# Minibinder design against a Brachyspira lipocalin-like protein

A lysine near the amino terminus stood out in the site on this target, a lipocalin-like domain-containing protein from Brachyspira, because the starting minibinder surrounded it with both acidic and hydrophobic side chains. All structures and binding outcomes here were computed, and none was tested experimentally.

Target sequence: MSKKLLTIFSIILIFFAMSCNNKSTDSKGPDYTDPIDPPASRPLKDSQYVGKWYEEISNDRVIEIKQDGSIDLLDQTKVLASVSGTDVIKEGDAVFKATFSKEGQTAEIVLTFTNSTTGSMLLDKNNTITIVKK

Starting binder sequence: QPLSPSEKQILLILLIVITTIILEIIIVIIEYEENGGNEKVLKKLIEELIEEIIIHLTVAKTAIIAIENAPPPKFMEKFYYKEEERRRRQQ

A model of the two together, with the target as the first chain:
Amino acid sequence: MSKKLLTIFSIILIFFAMSCNNKSTDSKGPDYTDPIDPPASRPLKDSQYVGKWYEEISNDRVIEIKQDGSIDLLDQTKVLASVSGTDVIKEGDAVFKATFSKEGQTAEIVLTFTNSTTGSMLLDKNNTITIVKK
Amino acid sequence: QPLSPSEKQILLILLIVITTIILEIIIVIIEYEENGGNEKVLKKLIEELIEEIIIHLTVAKTAIIAIENAPPPKFMEKFYYKEEERRRRQQ
């Protein structure tokens, strides 16, 4: 096989990698450890993190975590996008991942809480927002 | 600490490049041995390998820069713009 053919193939793979939105293929399999998997696995439902969360310095409301475990992404009072409580993924003791979708685009946000009123919201490219619940 | 989507893309690109370069090195070794260890052939094979490595690094660099400079999704823009405006107000 010529090295040129291998190079062409690798460049094509790089293009696929650039357009890959890593939608974890969480076809329920991996955490399907119990028989009646929680039809309503909602890790934030009724949690200590329910409430309205604000960016610490600007005091702008940036997310609301609702009693049912869903999350609204906000610009003040305007809801930009929402995620169902069943689509929130718990990745650690106080670490939750939510993938918002709107108009064919997606954004993954990671919430890391230090307590019931303080936390951080990680955006892509290591942009982190400190959030507080009021 | 979780990796961001762009960090995952960059790692995948680097993996593709590293894997491809390793395979090309193996091809050079095989072709050198198939030609009886001819040093003139080896010199040509190494020159071609360097050319291919430079192509891979150039493409990977361009792709990584494009990923790092990609605008956020439209519904997220306000968070990035608000961060800049917030800093401006908060002297």

Helices 1 and 2 of the 91-residue binder lay along the target's amino-terminal helix, from that lysine, K3, to M18. Binder helix 3 rested on the target's strands. Each design was made from, and compared with, the best so far, called the working design.

1. Changing L to Y at position 12 and M to Q at position 76 made the binder far less potent in the prediction. Binder L12 had rested on target A17, and M76 on target A107 and I109. The variant could not be placed reliably. Added bulk or polarity may have suited these nonpolar patches poorly.

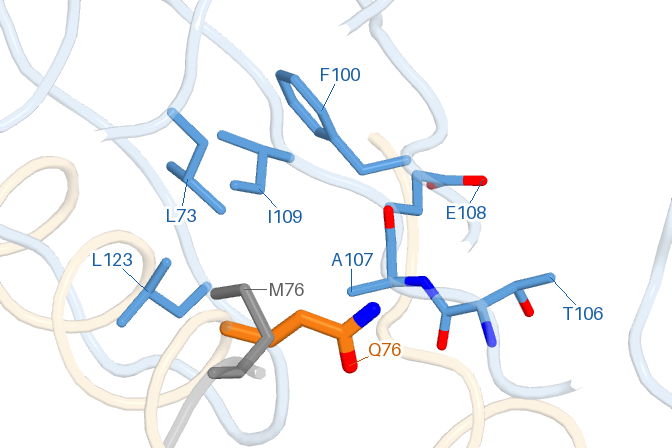
M to Q at position 76, overlaid on the earlier pose near target A107 and I109, with the old side chain gray, the new one orange and target residues blue. Throughout, dashed lines are the polar contacts of just the one model drawn; a bond that most other predictions lack is treated as absent in the text.

2. The edit was H to Q at position 56, and the predicted outcome was an improvement. In helix 2, histidine had touched target T7 and hydrogen-bonded to S10. Glutamine touched and hydrogen-bonded to both, suggesting that its flexible amide fitted these hydroxyls better. Binder E52 also gained a salt bridge to target K4. The edit was kept.

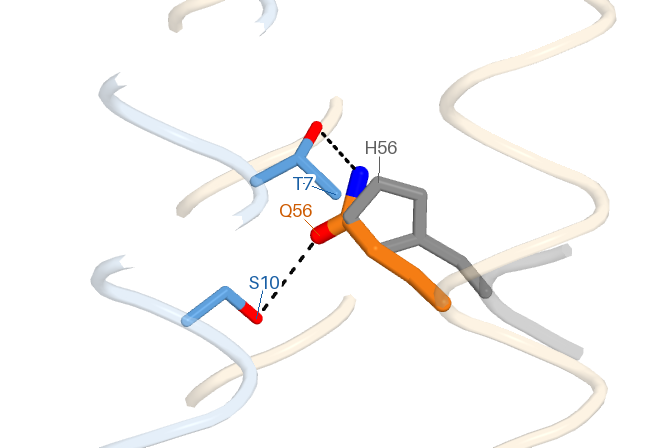
H to Q at position 56, beside target T7 and S10.

3. With I to V at position 67, K to L at position 78 and Y to I at position 80, computed binding was far worse, and no dependable pose emerged. Binder K78 had paired with target D75, while Y80 had contacted target L123 and N127 and hydrogen-bonded to the D124 backbone. Removing that charge and hydroxyl plausibly mattered more than trimming I67, which only grazed the target.

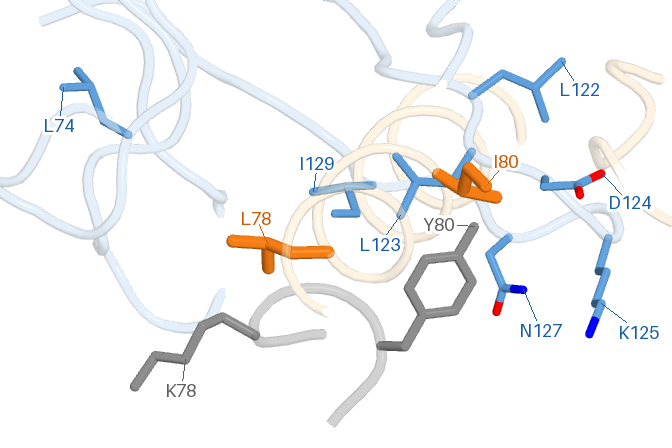
K to L at position 78 and Y to I at position 80, overlaid on the earlier pose near target L123, D124 and N127.

4. Here E to L at position 31, E to R at position 48 and E to K at position 68 sharply lowered predicted binding and left the pose uncertain. Binder E31 and E48 had formed salt bridges with target K3, and the E68 backbone had bonded to target K125. Replacing the acids around K3 with a hydrocarbon and a positive charge was a likely cause.

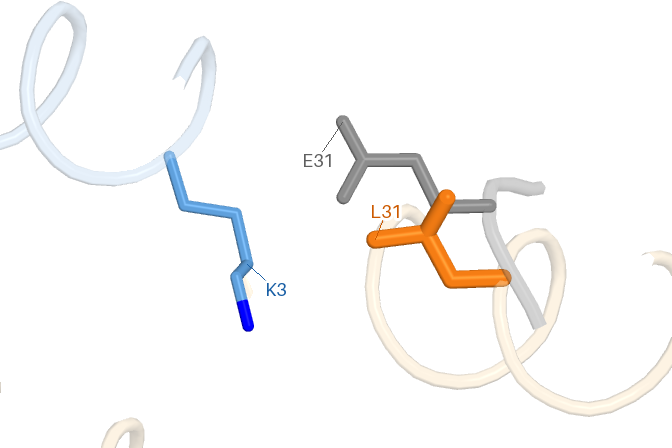
E to L at position 31, beside target K3.

5. Exchanging E to Q at positions 24 and 52 had essentially no effect on predicted binding. Both amides still hydrogen-bonded to target T7, although the salt bridge to target K4 and binder Q56's bond to T7 disappeared. These charges seemed dispensable, but the working design stayed unchanged.

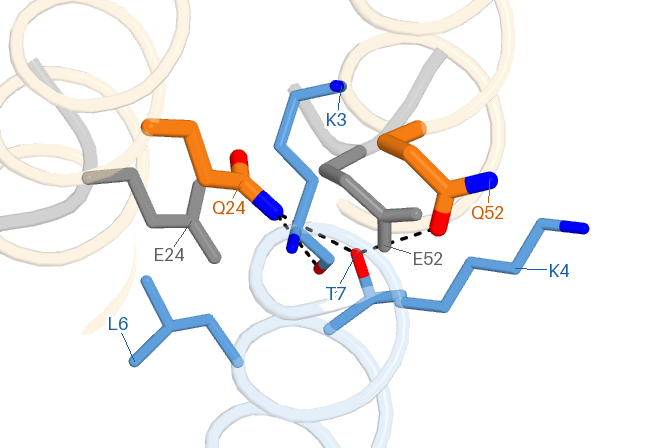
E to Q at positions 24 and 52, with target K3, K4, L6 and T7.

6. The variant with E to H at position 68 and F to P at position 75 was predicted to bind far less strongly, with no trustworthy pose. Binder F75 had nestled among target L73, A81, F100, K102 and A107. Proline probably left that pocket unfilled and may have distorted helix 3, though the edit beside target K125 could have contributed.

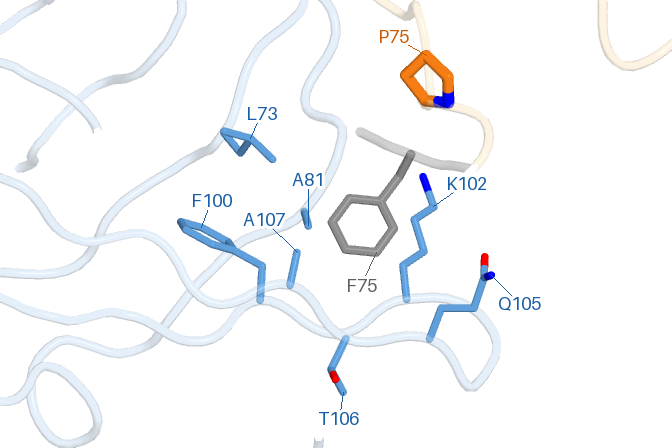
F to P at position 75, overlaid on the earlier pose among target L73, A81, F100 and A107.

7. Changing K to L at position 61 and E to I at position 68 was predicted to make the binder less potent. Position 61 had no lasting target contact either way. Binder E68's backbone had hydrogen-bonded to target K125, which I68 merely brushed, so the branched side chain may have shifted the end of helix 2.

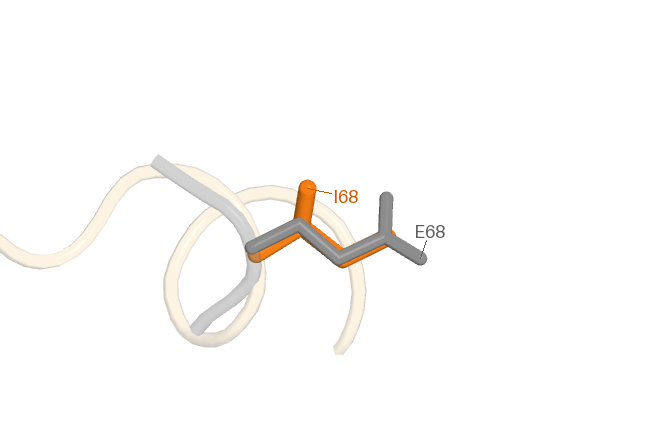
E to I at position 68, with no target residue near enough to draw.

8. The edit was P to D at position 73, and the computed result was a steep decline in binding. Proline had leaned on target Q105 from the loop before helix 3, whereas the aspartate variant had no reliable placement. The rigid ring may have helped aim that helix at the target's strands.

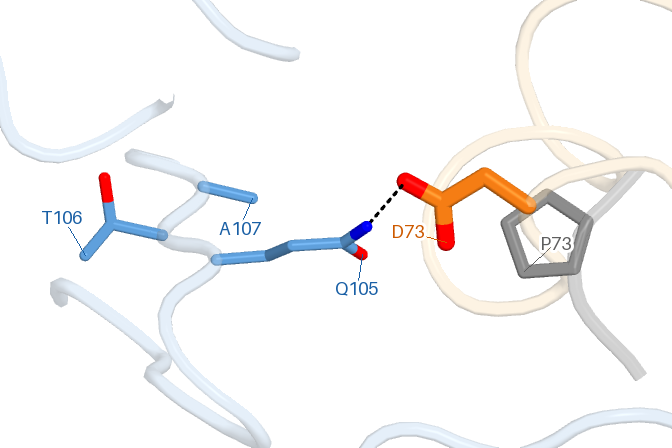
P to D at position 73, near target Q105, T106 and A107.

9. Against the working design, I to L at position 13 with E to P at position 24 gave far worse predicted binding and an unresolved pose. Binder I13 had touched target I14, while E24 had lain against target K3 and L6 and hydrogen-bonded to T7. A mid-helix proline likely disrupted both those contacts and helix 1 itself.

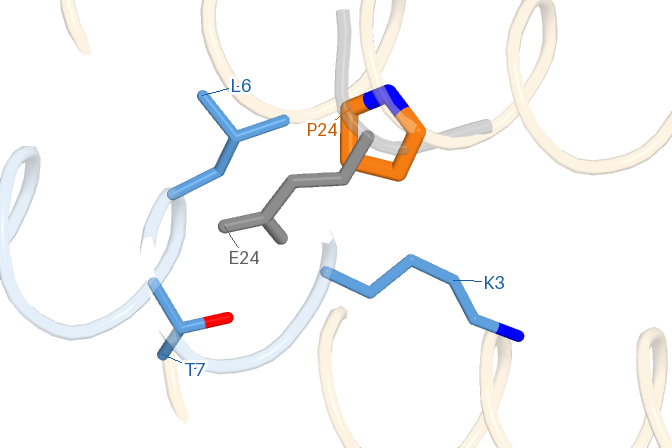
E to P at position 24, near target K3, L6 and T7.

10. Here A to L at position 70 and K to I at position 82 kept predicted binding about steady. Position 70 lost its backbone bond to target K125, and position 82 traded a salt bridge with target D60 for packing against E55, D60 and I129. Binder Y80 gained contact with target D124 as binder S4 lost it. Gains and losses apparently balanced, and neither edit was kept.

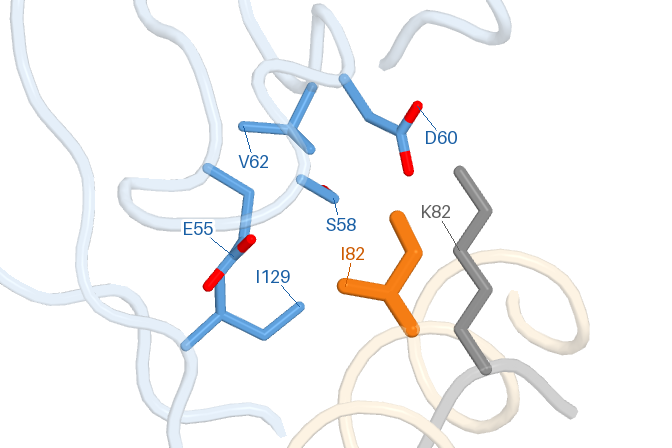
K to I at position 82, near target E55, D60 and I129.

11. Together, L to I at position 15, E to D at position 24 and Q to E at position 56 greatly weakened modelled binding. Position 15 stayed off the interface. The shorter D24 scarcely reached target K3 and L6 and no longer bonded to T7, while E56 lost target S10. Binder E52 also let go of target K4 and T7, suggesting a polar network sensitive to reach and crowded negative charge.

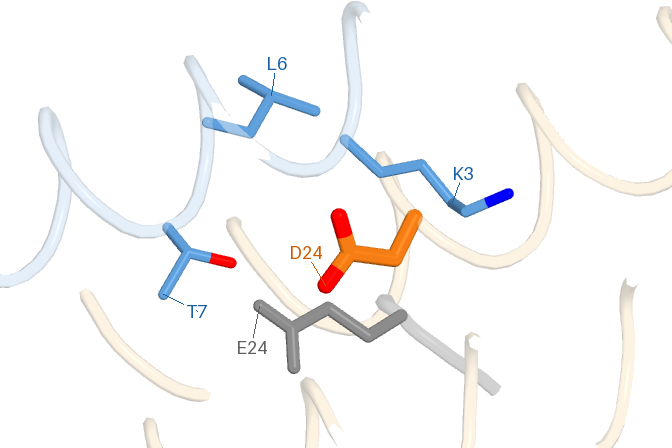
E to D at position 24, near target K3, L6 and T7.

12. The variant with P to D at position 5, I to W at position 67 and P to T at position 73 was expected to bind far less strongly. Binder P5 had touched target E108 and D124, which might repel aspartate, and I67 had skimmed target M18 and K125. Without a credible pose the cause stayed open, although replacing P73, beside target Q105, had already proved costly in design 8.

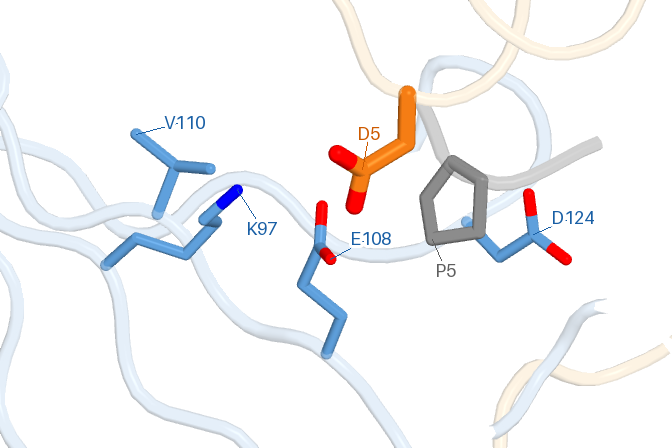
P to D at position 5, overlaid on the earlier pose near target E108 and D124.

13. Changing P to S at position 5 and E to K at position 24 left the binder less potent in the model. Serine only brushed target E108 and D124, where proline had packed. Binder K24 still bonded to target T7, but binder E52 lost its salt bridge and Q56 its bond to T7. A positive charge beside target K3 may have unsettled this network.

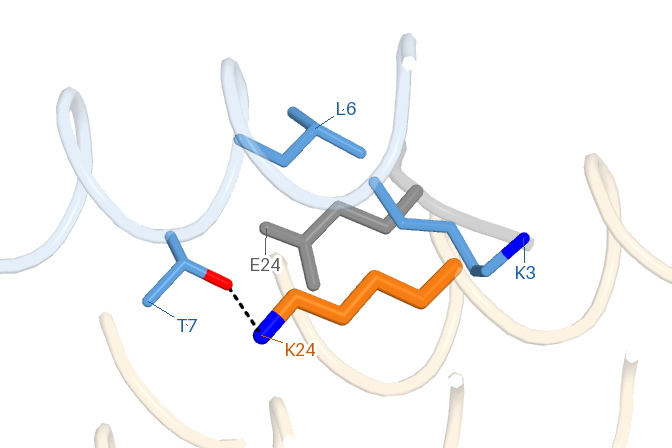
E to K at position 24, near target K3, L6 and T7.

14. The edits were Q to R at position 9 and I to K at position 30, and predicted binding improved. Binder Q9 had hydrogen-bonded to the backbone of target A17 and M18. Arginine kept the M18 bond and packed against that residue, while binder S4 gained a bond to target K125's backbone. Position 30 made no lasting contact, so arginine was the likelier, though unproven, contributor. Both edits were kept.

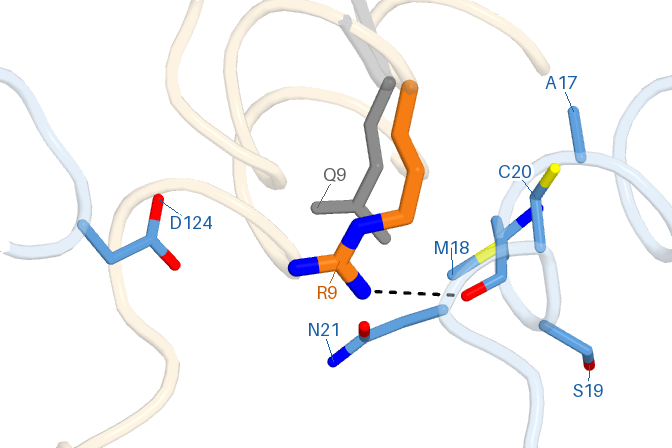
Q to R at position 9, near target A17, M18 and C20.

15. Compared with the working design, P to Q at position 2 with E to N at position 83 gave roughly equivalent computed binding. Position 2 stayed on target V110 and swapped L122 for V95. Position 83 went from grazing target N127 and T128 to resting on I129. These positions appeared tolerant, and neither edit was carried forward.

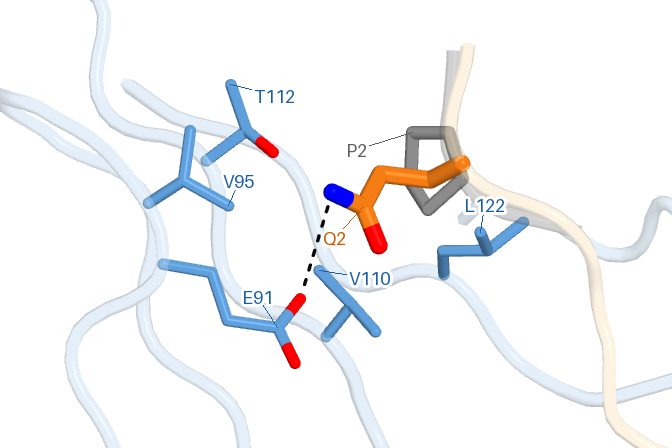
P to Q at position 2, near target V95, V110 and L122.

16. Here P to H at position 5 and K to W at position 8 lowered predicted binding. Position 5 left target E108 and D124 for N22. Binder K8, though close to target K97, had formed a salt bridge with E108, whereas tryptophan found no steady partner. Binder P2 and S4 also lost contacts, suggesting that this whole end had loosened.

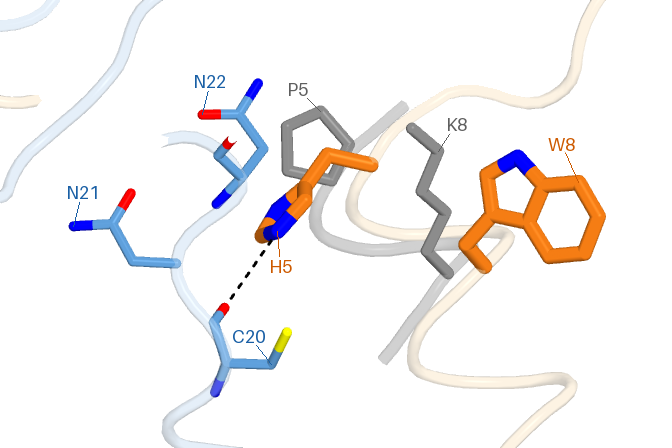
P to H at position 5 and K to W at position 8, near target C20, N21 and N22, with the old binder overlaid on the new pose.

17. Combining P to S at position 5, R to Q at position 9 and E to H at position 24 weakened predicted binding. Binder S5 bonded to target N21 and D124, and Q9 regained target A17 but gave up packing on M18. H24 retained a bond to target T7, yet binder I27, V28 and Q56 lost contacts nearby. The ring's fit or the loss of arginine could have been responsible.

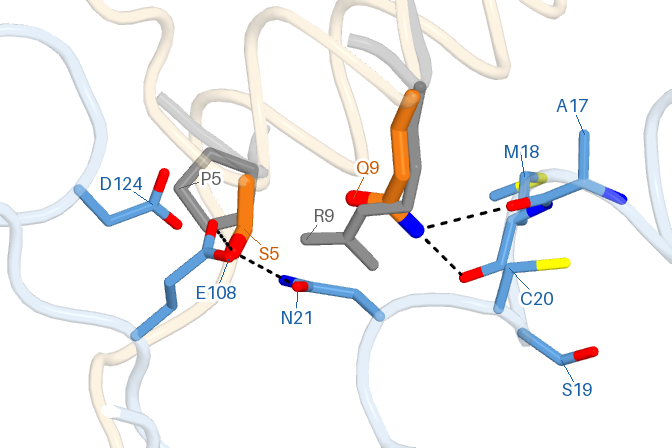
R to Q at position 9 and P to S at position 5, near target A17, M18, N21 and D124.

18. The variant with P to S at position 5, L to E at position 11 and L to Y at position 14 was predicted to bind more strongly. Serine replaced proline's packing on target E108 and D124 with a backbone hydrogen bond to D124, and binder K82 gained a salt bridge to target D75. Positions 11 and 14 remained off the interface. Since S5 also appeared in designs 13 and 17, the contacts did not fully explain the gain. All three edits were kept.

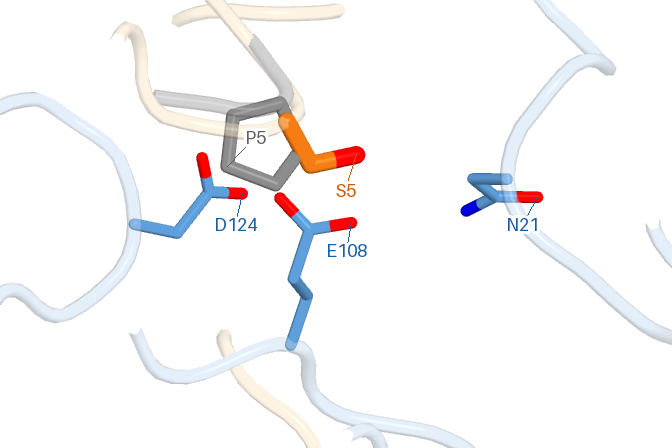
P to S at position 5, near target N21, E108 and D124.

Design 18 was the best overall, with predicted binding far better than the start and a confidently modelled interface. Its new residues were S5, R9, E11, Y14, K30 and Q56.

Final binder sequence: QPLSSSEKRIELIYLIVITTIILEIIIVIKEYEENGGNEKVLKKLIEELIEEIIIQLTVAKTAIIAIENAPPPKFMEKFYYKEEERRRRQQ

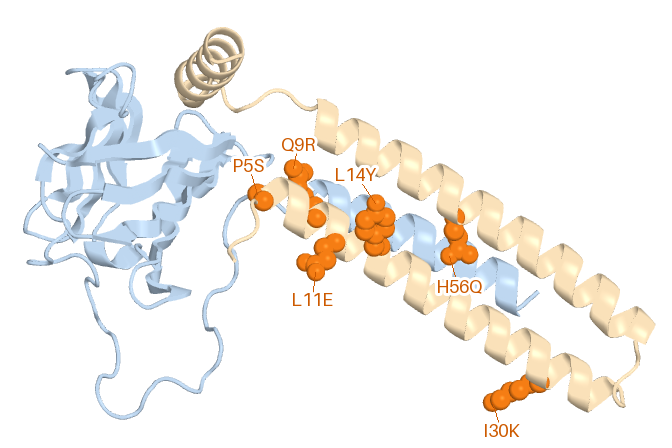
The final complex, with the target pale blue, the binder pale orange and side chains that differ from the start as orange spheres.

Along the target's helix, the predictions favored acids at binder positions 31 and 48 around target K3, glutamate or glutamine at 24 and 52 to reach target T7, and glutamine at 56 to bridge target T7 and S10. Only that last gain was isolated by a single edit. Binder L12, I13, I16 and V59 covered the helix's nonpolar face, and R9 met target M18.

On the strands, the favored designs retained binder P73, aromatic F75 and F79 in hydrophobic pockets, nonpolar M76, Y80 beside target D124, and K78 opposite target D75. F79 was never varied, and most of the others changed only in combination. The predictions argued against removing the loop proline, putting proline at 24 or 75, shortening residue 24, placing positive charge near target K3, or giving up binder K8's salt bridge to target E108.